# Tuning a helical minibinder against a fungal BTB protein

A tyrosine is the landmark of this site, lying between a hydrophobic helix face ringed with positive charges and a pocket lined with aromatic residues. It belongs to the target, a BTB domain-containing protein from Diversisporales, whose sequence here may cover only one domain. All structures are computed, and every change in binding reflects a prediction of the interface rather than a measurement.

Target sequence: MSTRQRKNLPSINQRIRKFRVKSSHIGRKLIDGNPITSYLIEKLHLIGYQYYNDKSTSFAELRVEGITRTFWIHKEFLVLQSNFFHEIFNDKNIGTVINITVPSPGTFESILEYLYDGNEEKWYDTFTTENWNSVWENISYLELGSKARAICISFCENQIN

Starting binder, 85 residues: MKISPAEHLYQVAISNAKEDIEEGKELIEDIEEKIESMEDDDDDEEEREELEEALEEVESQYESMTKFLAVLERAFRRYRRRRRR

The two are predicted to dock like this:
């Protein structure tokens, strides 16, 4: 007999469903590559808010043509979510200052922040009828995963009504 | 923090994977106990069979997560060796 009370305990069926969700990123092929990538992306989003644009923890300065500010980036938050950055950080001659060009500088900063915090609602709220195509061009150029593409597609679908 | 973002990521990923694996172990035990409690009740046959199917699924997922933890731990060891340069 337990004298300790646990309120709102989930049923066995709820625990089965929750465990199925947790394991789904491990036991199935993802559009972005092997299963370990999806799990690590989920975990890096849990800690990313601490590191976004934090000079003290960054090993690389990112300069984007058309943007006057600099970004302090961490390869760990980028290479798993972007083939573009994966290829950049695979280059053995890459220095600590990285210069890039993107199709739409004006929508790049919000994408970078999303890559760190994984906050889909916050990122979605930056889309407008005027900029969503520009966001899509950056998603395509940076070769982001299916989740980023789906968020942008969802915006487009919601605008048709 | 004194640890790098990569080390922090691996520590969180490994810790969370261990917690998930422990939850899976407990879930398996609880499903097994529930199935045993239903063995003598004809009215529960359909529910028992559904739980037996769920148990197989959860055991498979648990095994996959255990293998995945080993992959994470190997990746973290490789990261630490390279960083000591």
């Amino acid at each position: 007999m337990s004298t300790r009370q646990r309120k709102n305990l989930p049923s066995i069926n709820q625990r089965i469903r929750k465990f199925r969700v947790k394991s789904s990123h491990i036991g199935r092929k993802l559009i972005d590559g092997n299963p370990i990538t999806s799990y690590l992306i989920e975990k890096l989003h849990l800690i990313g808010y601490q590191y976004y644009n934090d000079k003290s923890t960054s090993f690389a300065e990112l300069r984007v043509e058309g943007i006057t500010r600099t970004f302090w980036i961490h390869k760990e938050f980028l290479v798993l979510q972007s083939n573009f950055f994966h290829e950049i950080f695979n280059d053995k001659n890459i220095g600590t200052v990285i210069n890039i060009t993107v199709p739409s500088p004006g929508t790049f900063e919000s994408i970078l922040e999303y890559l760190y915090d994984g906050n889909e609602e916050k990122w979605y709220d930056t889309f407008t009828t005027e900029n969503w195509n520009s966001v899509w061009e950056n998603i395509s150029y940076l070769e982001l995963g299916s989740k980023a593409r789906a968020i942008c597609i969802s915006f487009c679908e919601n605008q048709i009504n | 923090m004194k640890i790098s973002p990569a080390e922090h990521l691996y520590q969180v990923a490994i810790s969370n994977a261990k917690e998930d694996i422990e939850e899976g172990k407990e879930l398996i035990e609880d499903i097994e106990e529930k199935i045993e409690s239903m063995e003598d009740d004809d009215d529960d046959e359909e529910e028992r069979e559904e739980l037996e199917e769920a148990l197989e699924e959860v055991e498979s997922q648990y095994e996959s997560m255990t293998k995945f933890l080993a992959v994470l731990e190997r990746a973290f060891r490789r990261y630490r060796r390279r960083r000591r340069r």

That tyrosine is the target's Tyr39. The binder's first helix runs from the target's Tyr51 past Lys43 and Tyr39 to Arg15, while its second helix covers Ile16, Phe19, Ile26 and Ile36. All mutations are in the binder, and each variant is compared with the working design, the best one so far.

## p.Leu9Trp + p.Leu27Ile + p.Phe68Trp

The binder carrying p.Leu9Trp + p.Leu27Ile + p.Phe68Trp is predicted to underperform the starting design by a wide margin. Originally, Leu9 rests against the target's Lys43 and Leu44, Leu27 against Arg15, Ile16 and Phe19, and Phe68 against Ile26, Ile36 and Tyr39. The variant cannot be placed reliably, so its contacts are unknown. Bulky tryptophans may crowd these sites, but no single mutation can be blamed.

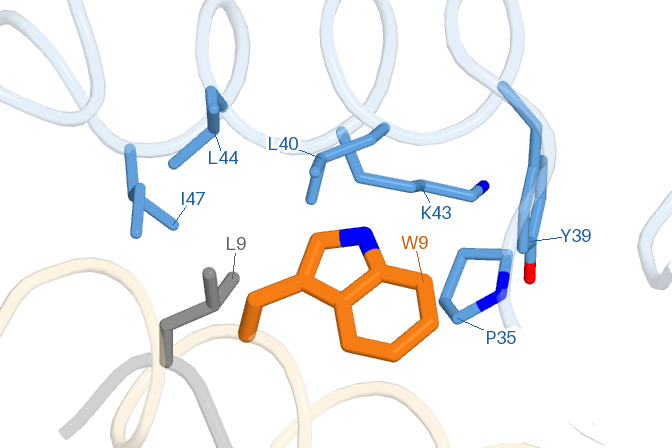
The p.Leu9Trp site, with the old side chain in gray, the new one in orange and target residues, including Lys43 and Leu44, in blue. The close-ups each come from a single predicted structure, whose polar contacts are dashed; only those that persist from model to model count as bonds in the text.

## p.Asn16Asp + p.Ala75Met

Next to the starting design, the p.Asn16Asp + p.Ala75Met variant is predicted to bind better. Asn16 already touches the target's Lys43, and the negatively charged Asp16 adds a salt bridge. Ala75 has no lasting contact, whereas the longer Met75 reaches the target's hydrophobic Ile36. The binder's Val12 also settles against Lys43. Either mutation could account for the gain, and this becomes the working design.

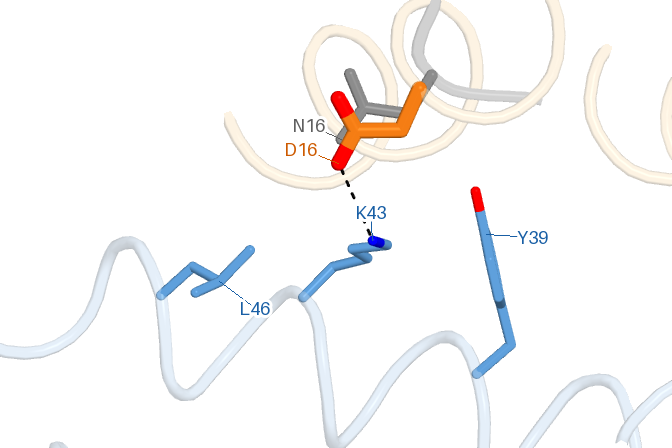
The p.Asn16Asp site with the target's Tyr39, Lys43 and Leu46.

## p.Met1Leu + p.Ala6His

The pair p.Met1Leu + p.Ala6His appears to have no real effect on predicted binding. Neither residue at position 1 engages the target, and His6 touches the target's Glu76 just as Ala6 does. The working design stays.

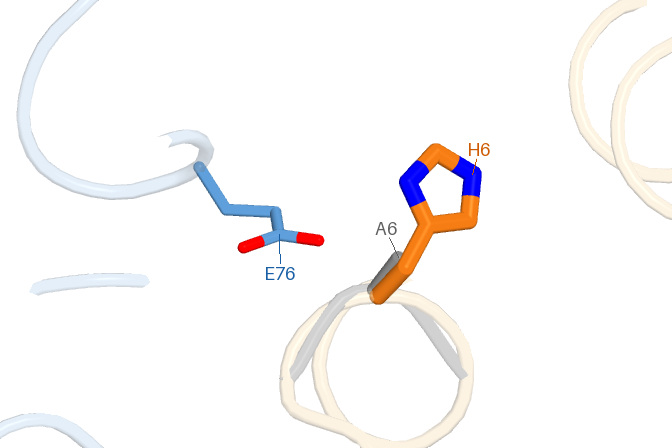
The p.Ala6His site beside the target's Glu76.

## p.Glu26Ala + p.Met65Leu

With p.Glu26Ala + p.Met65Leu, the binder roughly matches the working design in modelled binding. Position 26 only grazes the target's Arg15 either way. Leu65 gives up methionine's contact with the target's Ser23 but keeps the one with Phe19, which probably matters more to a nonpolar side chain. Neither mutation is kept.

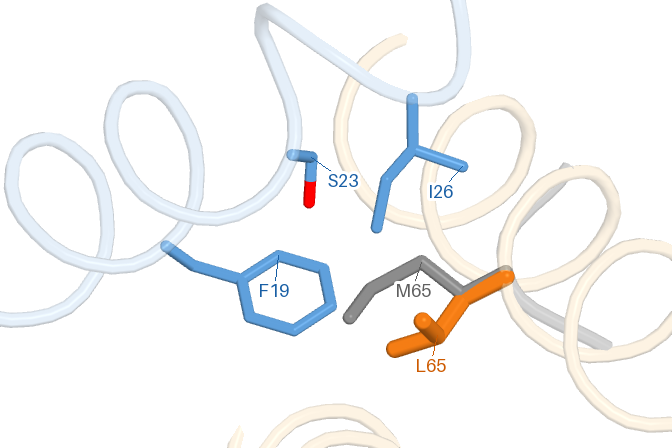
The p.Met65Leu site with the target's Phe19, Ser23 and Ile26.

## p.Ser4Ala + p.Gly24Glu + p.Leu51Trp

Compared with the working design, p.Ser4Ala + p.Gly24Glu + p.Leu51Trp is expected to bind worse. Position 4 remains marginal. Glu24 now presses on the target's Phe19, and Trp51 on Ile12 and Ile16, where the old residues hardly reach. However, the binder's Lys34 loses Ile12, Val58 loses Ile16, and Asp30 shifts its packing from Arg15 to Ile12. The added bulk may displace existing contacts, and the variant is dropped.

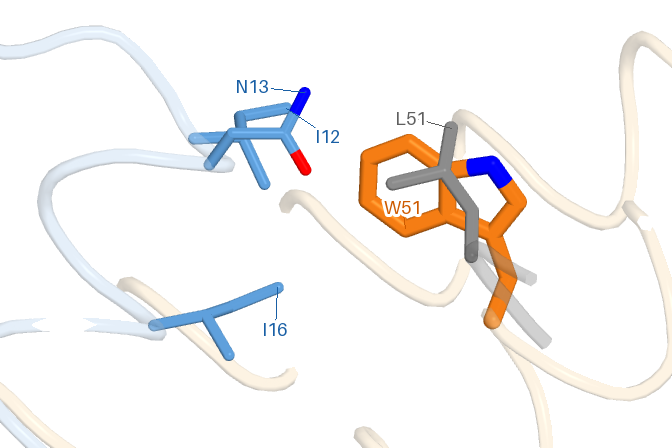
The p.Leu51Trp site with the target's Ile12, Asn13 and Ile16.

## p.His8Tyr + p.Leu51Ile + p.Phe68Tyr

The combination p.His8Tyr + p.Leu51Ile + p.Phe68Tyr appears to impair predicted binding. Tyr8 trades histidine's hydrogen bond to the target's Tyr51 for one to the Lys43 backbone, and Ile51 loses leucine's faint contacts. Tyr68 leaves the target's Ile36 and Tyr39 for Leu30, keeping Ile26. The backbone hydrogen bond from the binder's Ala13 to Tyr39 also goes. A disturbed fit around Tyr39 is a plausible cause, and nothing carries forward.

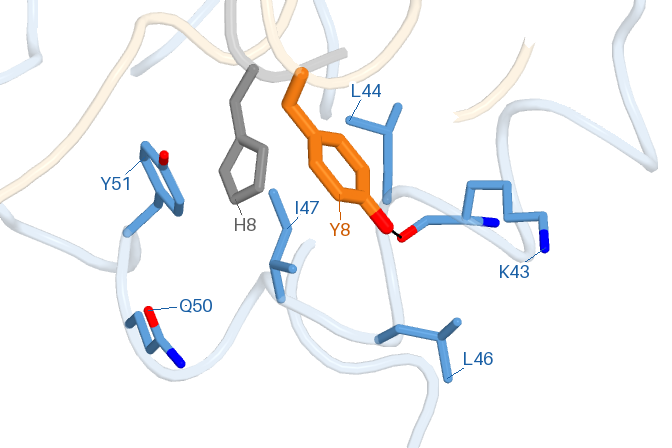
The p.His8Tyr site with target residues including Lys43, Ile47 and Tyr51.

## p.Met1Phe + p.Asp30Leu + p.Glu57Arg

A binder with p.Met1Phe + p.Asp30Leu + p.Glu57Arg is predicted to perform about as well as the working design. Position 1 stays out of contact. Leu30 exchanges a salt bridge with the target's Arg15 for packing against Ile12, and Arg57 replaces a salt bridge to Arg20 with a nearby like charge. That sounds costly, but the binder's Glu23 and Glu26 now pair with Arg15, perhaps compensating. The working design is unchanged.

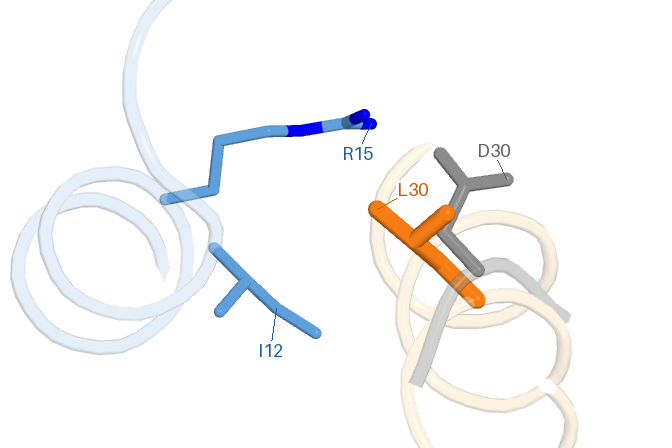
The p.Asp30Leu site with the target's Ile12 and Arg15.

## p.Ser4Phe + p.His8Gly + p.Met65Tyr

Against the working design, p.Ser4Phe + p.His8Gly + p.Met65Tyr is predicted to bind far worse. Phe4 finds the target's Phe59, and Tyr65 adds Ile26 to methionine's contacts. Gly8, though, loses Tyr51 and only skims Ile47. Glycine also tends to destabilize helices, which could contribute, as could crowding by the new rings. The variant is discarded.

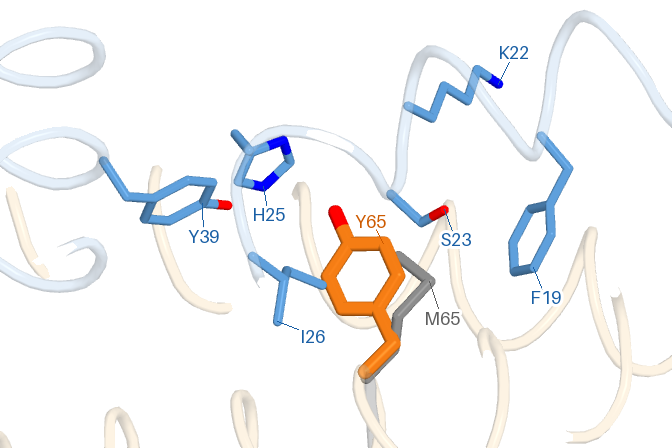
The p.Met65Tyr site with target residues including Phe19, Ser23 and Ile26.

## p.Ile3Pro + p.Pro5Val

Together, p.Ile3Pro + p.Pro5Val appear to improve predicted binding. Pro3 keeps the backbone hydrogen bond to the target's Tyr51, and Val5 occupies the same pocket as Pro5, among Tyr51, His74, Glu76 and Phe77. The unchanged contacts do not explain the gain. Proline may stiffen the loop, or valine may fit the pocket more snugly. Both enter the working design.

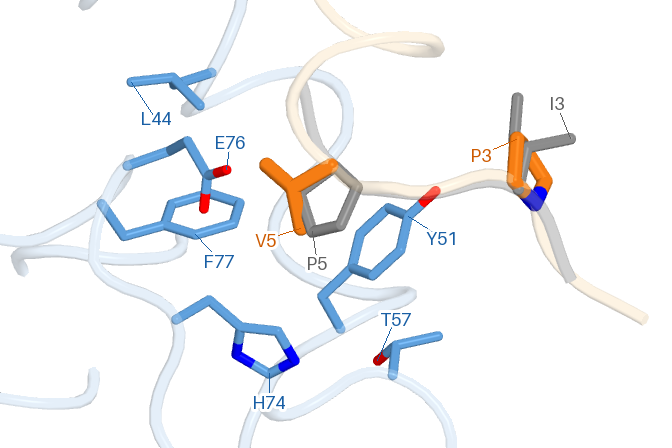
The p.Pro5Val and p.Ile3Pro sites with target residues including Tyr51, His74, Glu76 and Phe77.

## p.Lys34Gln + p.Glu57Asp

Carrying p.Lys34Gln + p.Glu57Asp, the binder is on a par with the working design in computed binding. Gln34 touches the target's Ile12 as lysine does. The shorter Asp57 loses the salt bridge to the target's Arg20, again suggesting that this bridge is dispensable. Neither is adopted.

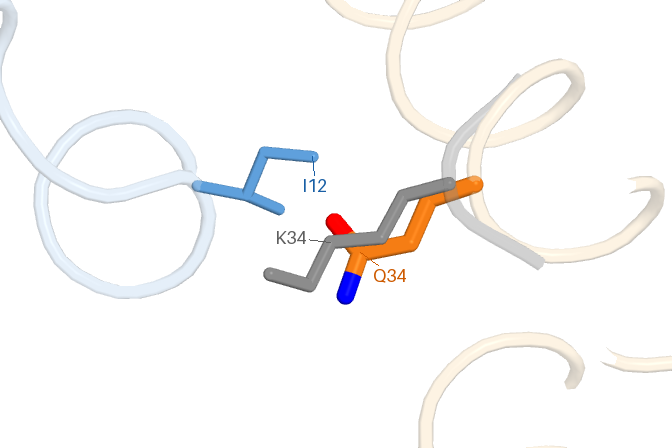
The p.Lys34Gln site beside the target's Ile12.

## p.Ala13Thr + p.Glu57Tyr

Next to the working design, p.Ala13Thr + p.Glu57Tyr is expected to bind far worse. Thr13 touches the target's Tyr39, Leu40 and Lys43 but lacks alanine's backbone hydrogen bond to Tyr39. Tyr57 lies against Arg20 without a salt bridge. The binder's Val58, Val71 and Leu72 lose the target's Ile16, Ile36 and Tyr39, respectively. Since position 57 has tolerated other changes, branched threonine wedging the surfaces apart is the likelier cause, though it is not isolated. The working design stands.

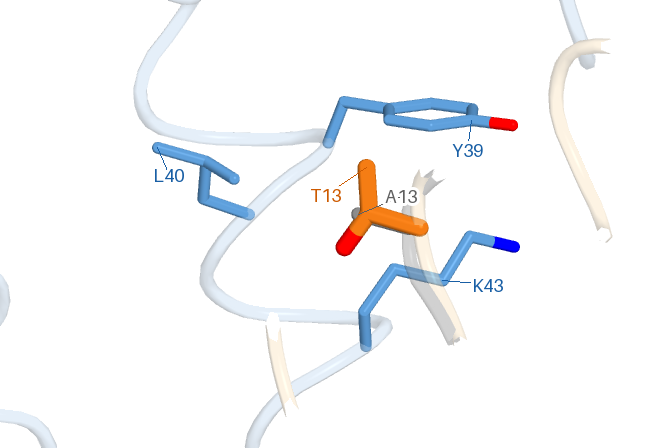
The p.Ala13Thr site with the target's Tyr39, Leu40 and Lys43.

## p.Asp16His + p.Gln61Leu + p.Phe68Met

The set p.Asp16His + p.Gln61Leu + p.Phe68Met appears to strengthen predicted binding. His16 replaces the salt bridge to the target's Lys43 with a hydrogen bond. Leu61 keeps glutamine's contacts with the target's Phe19 and Ser23, offering the ring a fully nonpolar partner. Met68 holds Ile36 and Tyr39 while releasing Ile26 and Pro35, and the binder's Val58 loses Ile16. Better-matched chemistry may outweigh the lost contacts. All three carry forward, with the credit undivided.

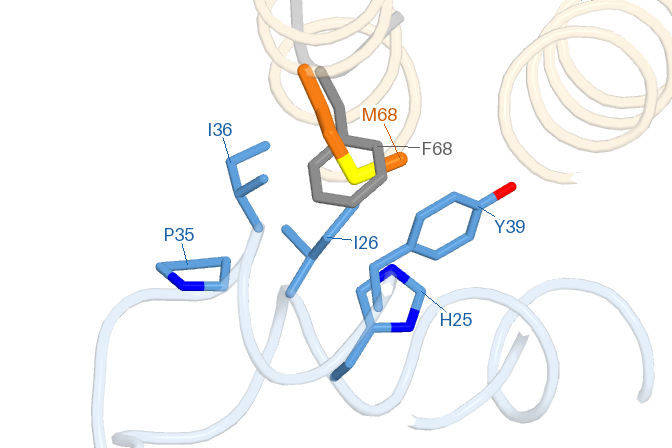
The p.Phe68Met site with target residues including Ile26, Pro35, Ile36 and Tyr39.

## p.His8Ala + p.Ala17Leu + p.Glu50Phe

With p.His8Ala + p.Ala17Leu + p.Glu50Phe, the binder about equals the working design in predicted binding. Ala8 still touches the target's Tyr51, though the hydrogen bond and the Ile47 contact disappear. Leu17 keeps its backbone hydrogen bond to the target's Tyr39 and adds packing there, while Phe50 only brushes the surface. Histidine therefore seems replaceable, unless gains mask its loss. None is retained.

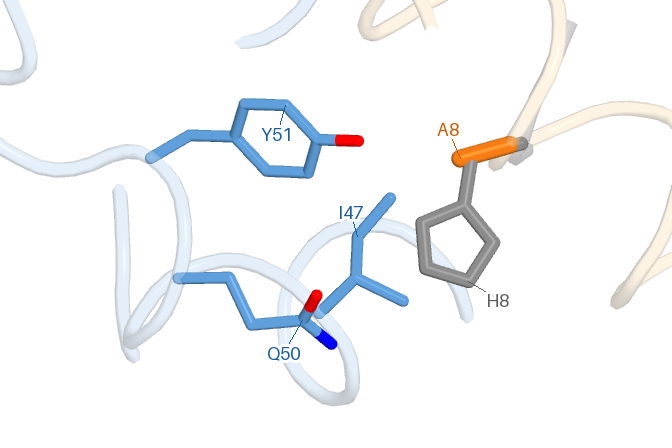
The p.His8Ala site with the target's Ile47, Gln50 and Tyr51.

## p.Val5Tyr + p.Gly24Phe

Relative to the working design, p.Val5Tyr + p.Gly24Phe is modelled as binding worse. Tyr5 keeps valine's contacts and adds hydrogen bonds to the target's Glu76 and Lys75 backbone. Phe24 reaches the target's Phe19 and Lys22. Meanwhile, the binder's Lys2 and Pro3 lose their hold on the target's Gln50 and Tyr51, suggesting that tyrosine pushes the N-terminus away. Enlarging Gly24 may also hurt, and the variant is set aside.

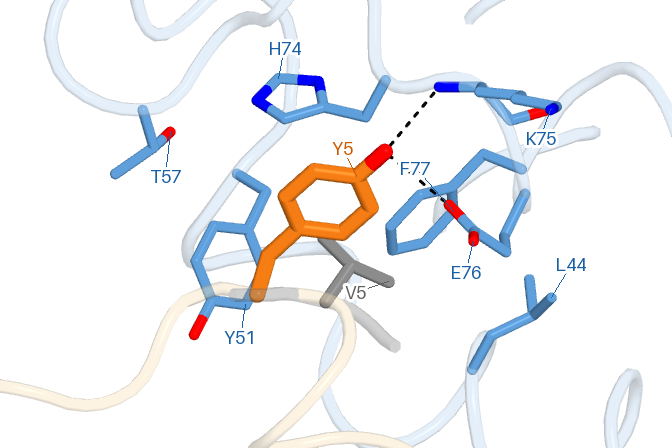
The p.Val5Tyr site with target residues including Tyr51, His74, Lys75, Glu76 and Phe77.

## p.His16Asn + p.Lys34Glu

The pair p.His16Asn + p.Lys34Glu appears to leave predicted binding about where it is. Asn16 still touches the target's Lys43 without the hydrogen bond, and Glu34 keeps Ile12 despite the reversed charge. The binder's Met38 and Leu51 pick up the target's Leu9. Neither mutated position seems to demand a particular charge, and the working design remains.

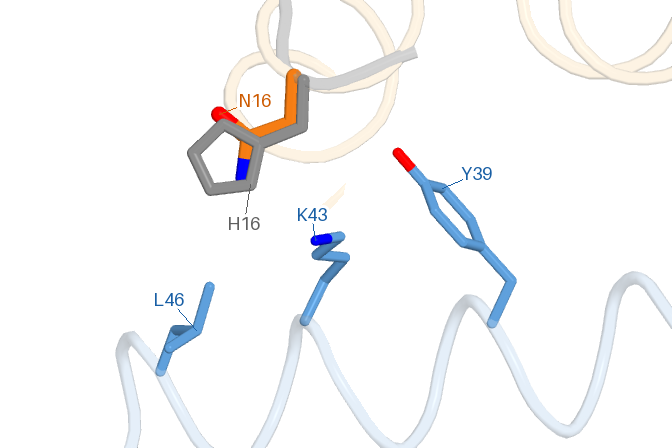
The p.His16Asn site with the target's Tyr39, Lys43 and Leu46.

## p.Lys34Gln + p.Asp44Tyr

The binder bearing p.Lys34Gln + p.Asp44Tyr is expected to match the working design. Gln34 keeps the target's Ile12 and adds a hydrogen bond to the Gln5 backbone. Tyr44 hydrogen-bonds to the target's Arg6, where Asp44 has no stable partner. These contacts with the target's N-terminus bring no evident benefit, perhaps because that segment is mobile. Neither mutation is kept.

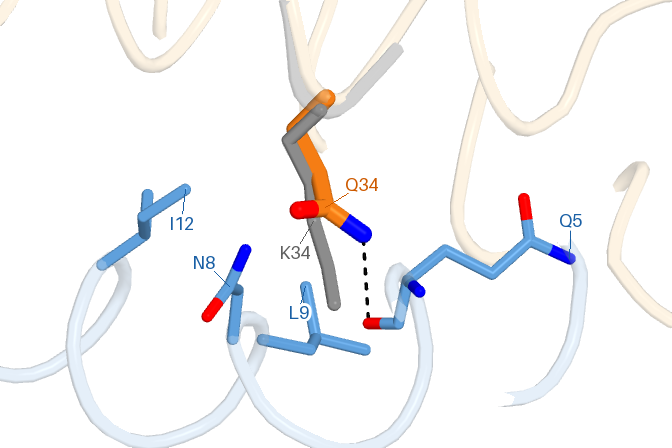
The p.Lys34Gln site with the target's Gln5, Asn8, Leu9 and Ile12.

## p.Ala17Leu + p.Ser64Glu

Next to the working design, p.Ala17Leu + p.Ser64Glu is predicted to bind about equally well. Leu17 again adds packing against the target's Tyr39 while preserving the backbone hydrogen bond. Glu64 rests on the target's Ile26, which serine scarcely reaches, but the binder's Lys34 loses Ile12. The working design is unchanged.

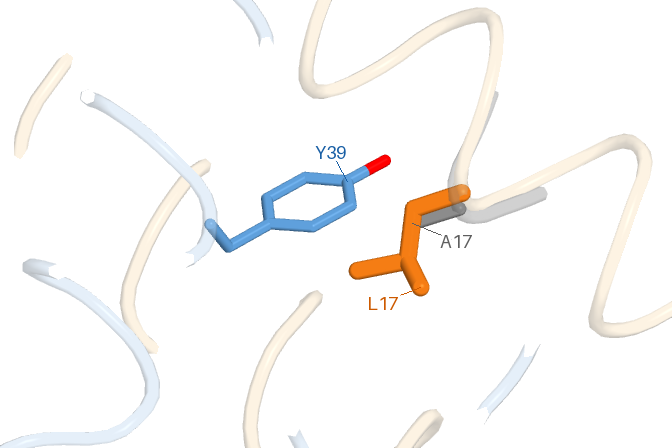
The p.Ala17Leu site beside the target's Tyr39.

## The final design

The best design overall comes from the p.Asp16His + p.Gln61Leu + p.Phe68Met variant. Relative to the start, it carries p.Ile3Pro + p.Pro5Val + p.Asn16His + p.Gln61Leu + p.Phe68Met + p.Ala75Met. It is predicted to bind far better, with a confidently modelled interface, although Met75 is no longer among the steady contacts.

Final sequence: MKPSVAEHLYQVAISHAKEDIEEGKELIEDIEEKIESMEDDDDDEEEREELEEALEEVESLYESMTKMLAVLERMFRRYRRRRRR

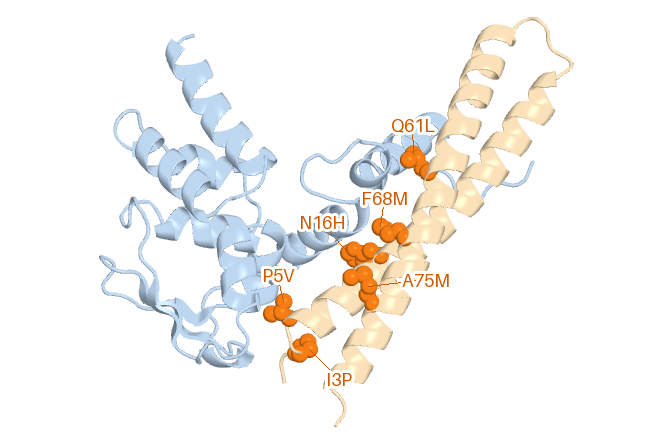
The final complex, with the target in pale blue, the binder in pale orange and side chains that differ from the start as orange spheres.

## What this target wants

The predictions favor a close fit around the target's Tyr39, with hydrogen bonds to the binder's backbone at positions 13 and 17. Position 13 is best left as alanine, while 17 accepts leucine. The binder's Leu9, Met68, Val71 and Leu72 supply nonpolar cover for the target's Ile36, Tyr39, Leu40 and Leu44. Around the target's Ile16 and Phe19, the favored binder residues are likewise aliphatic: Leu27, Ile31, Val58, Leu61 and methionine or leucine at 65.

The target's pocket of Tyr51, His74 and Phe77 appears to suit a compact residue such as valine at binder position 5, with the preceding loop held against Tyr51. Acidic binder residues complement the target's Arg15, Arg20 and Lys22, but the bridges tested seem individually expendable, and several polar residues serve at position 16 beside Lys43.

The predictions argue against extra bulk at binder positions 13 and 24, glycine at 8, and tyrosine or tryptophan at 5, 8, 9, 51, 65 or 68. Each warning comes from combined mutations and is tentative, but several of those variants gain contacts locally while loosening the fit elsewhere.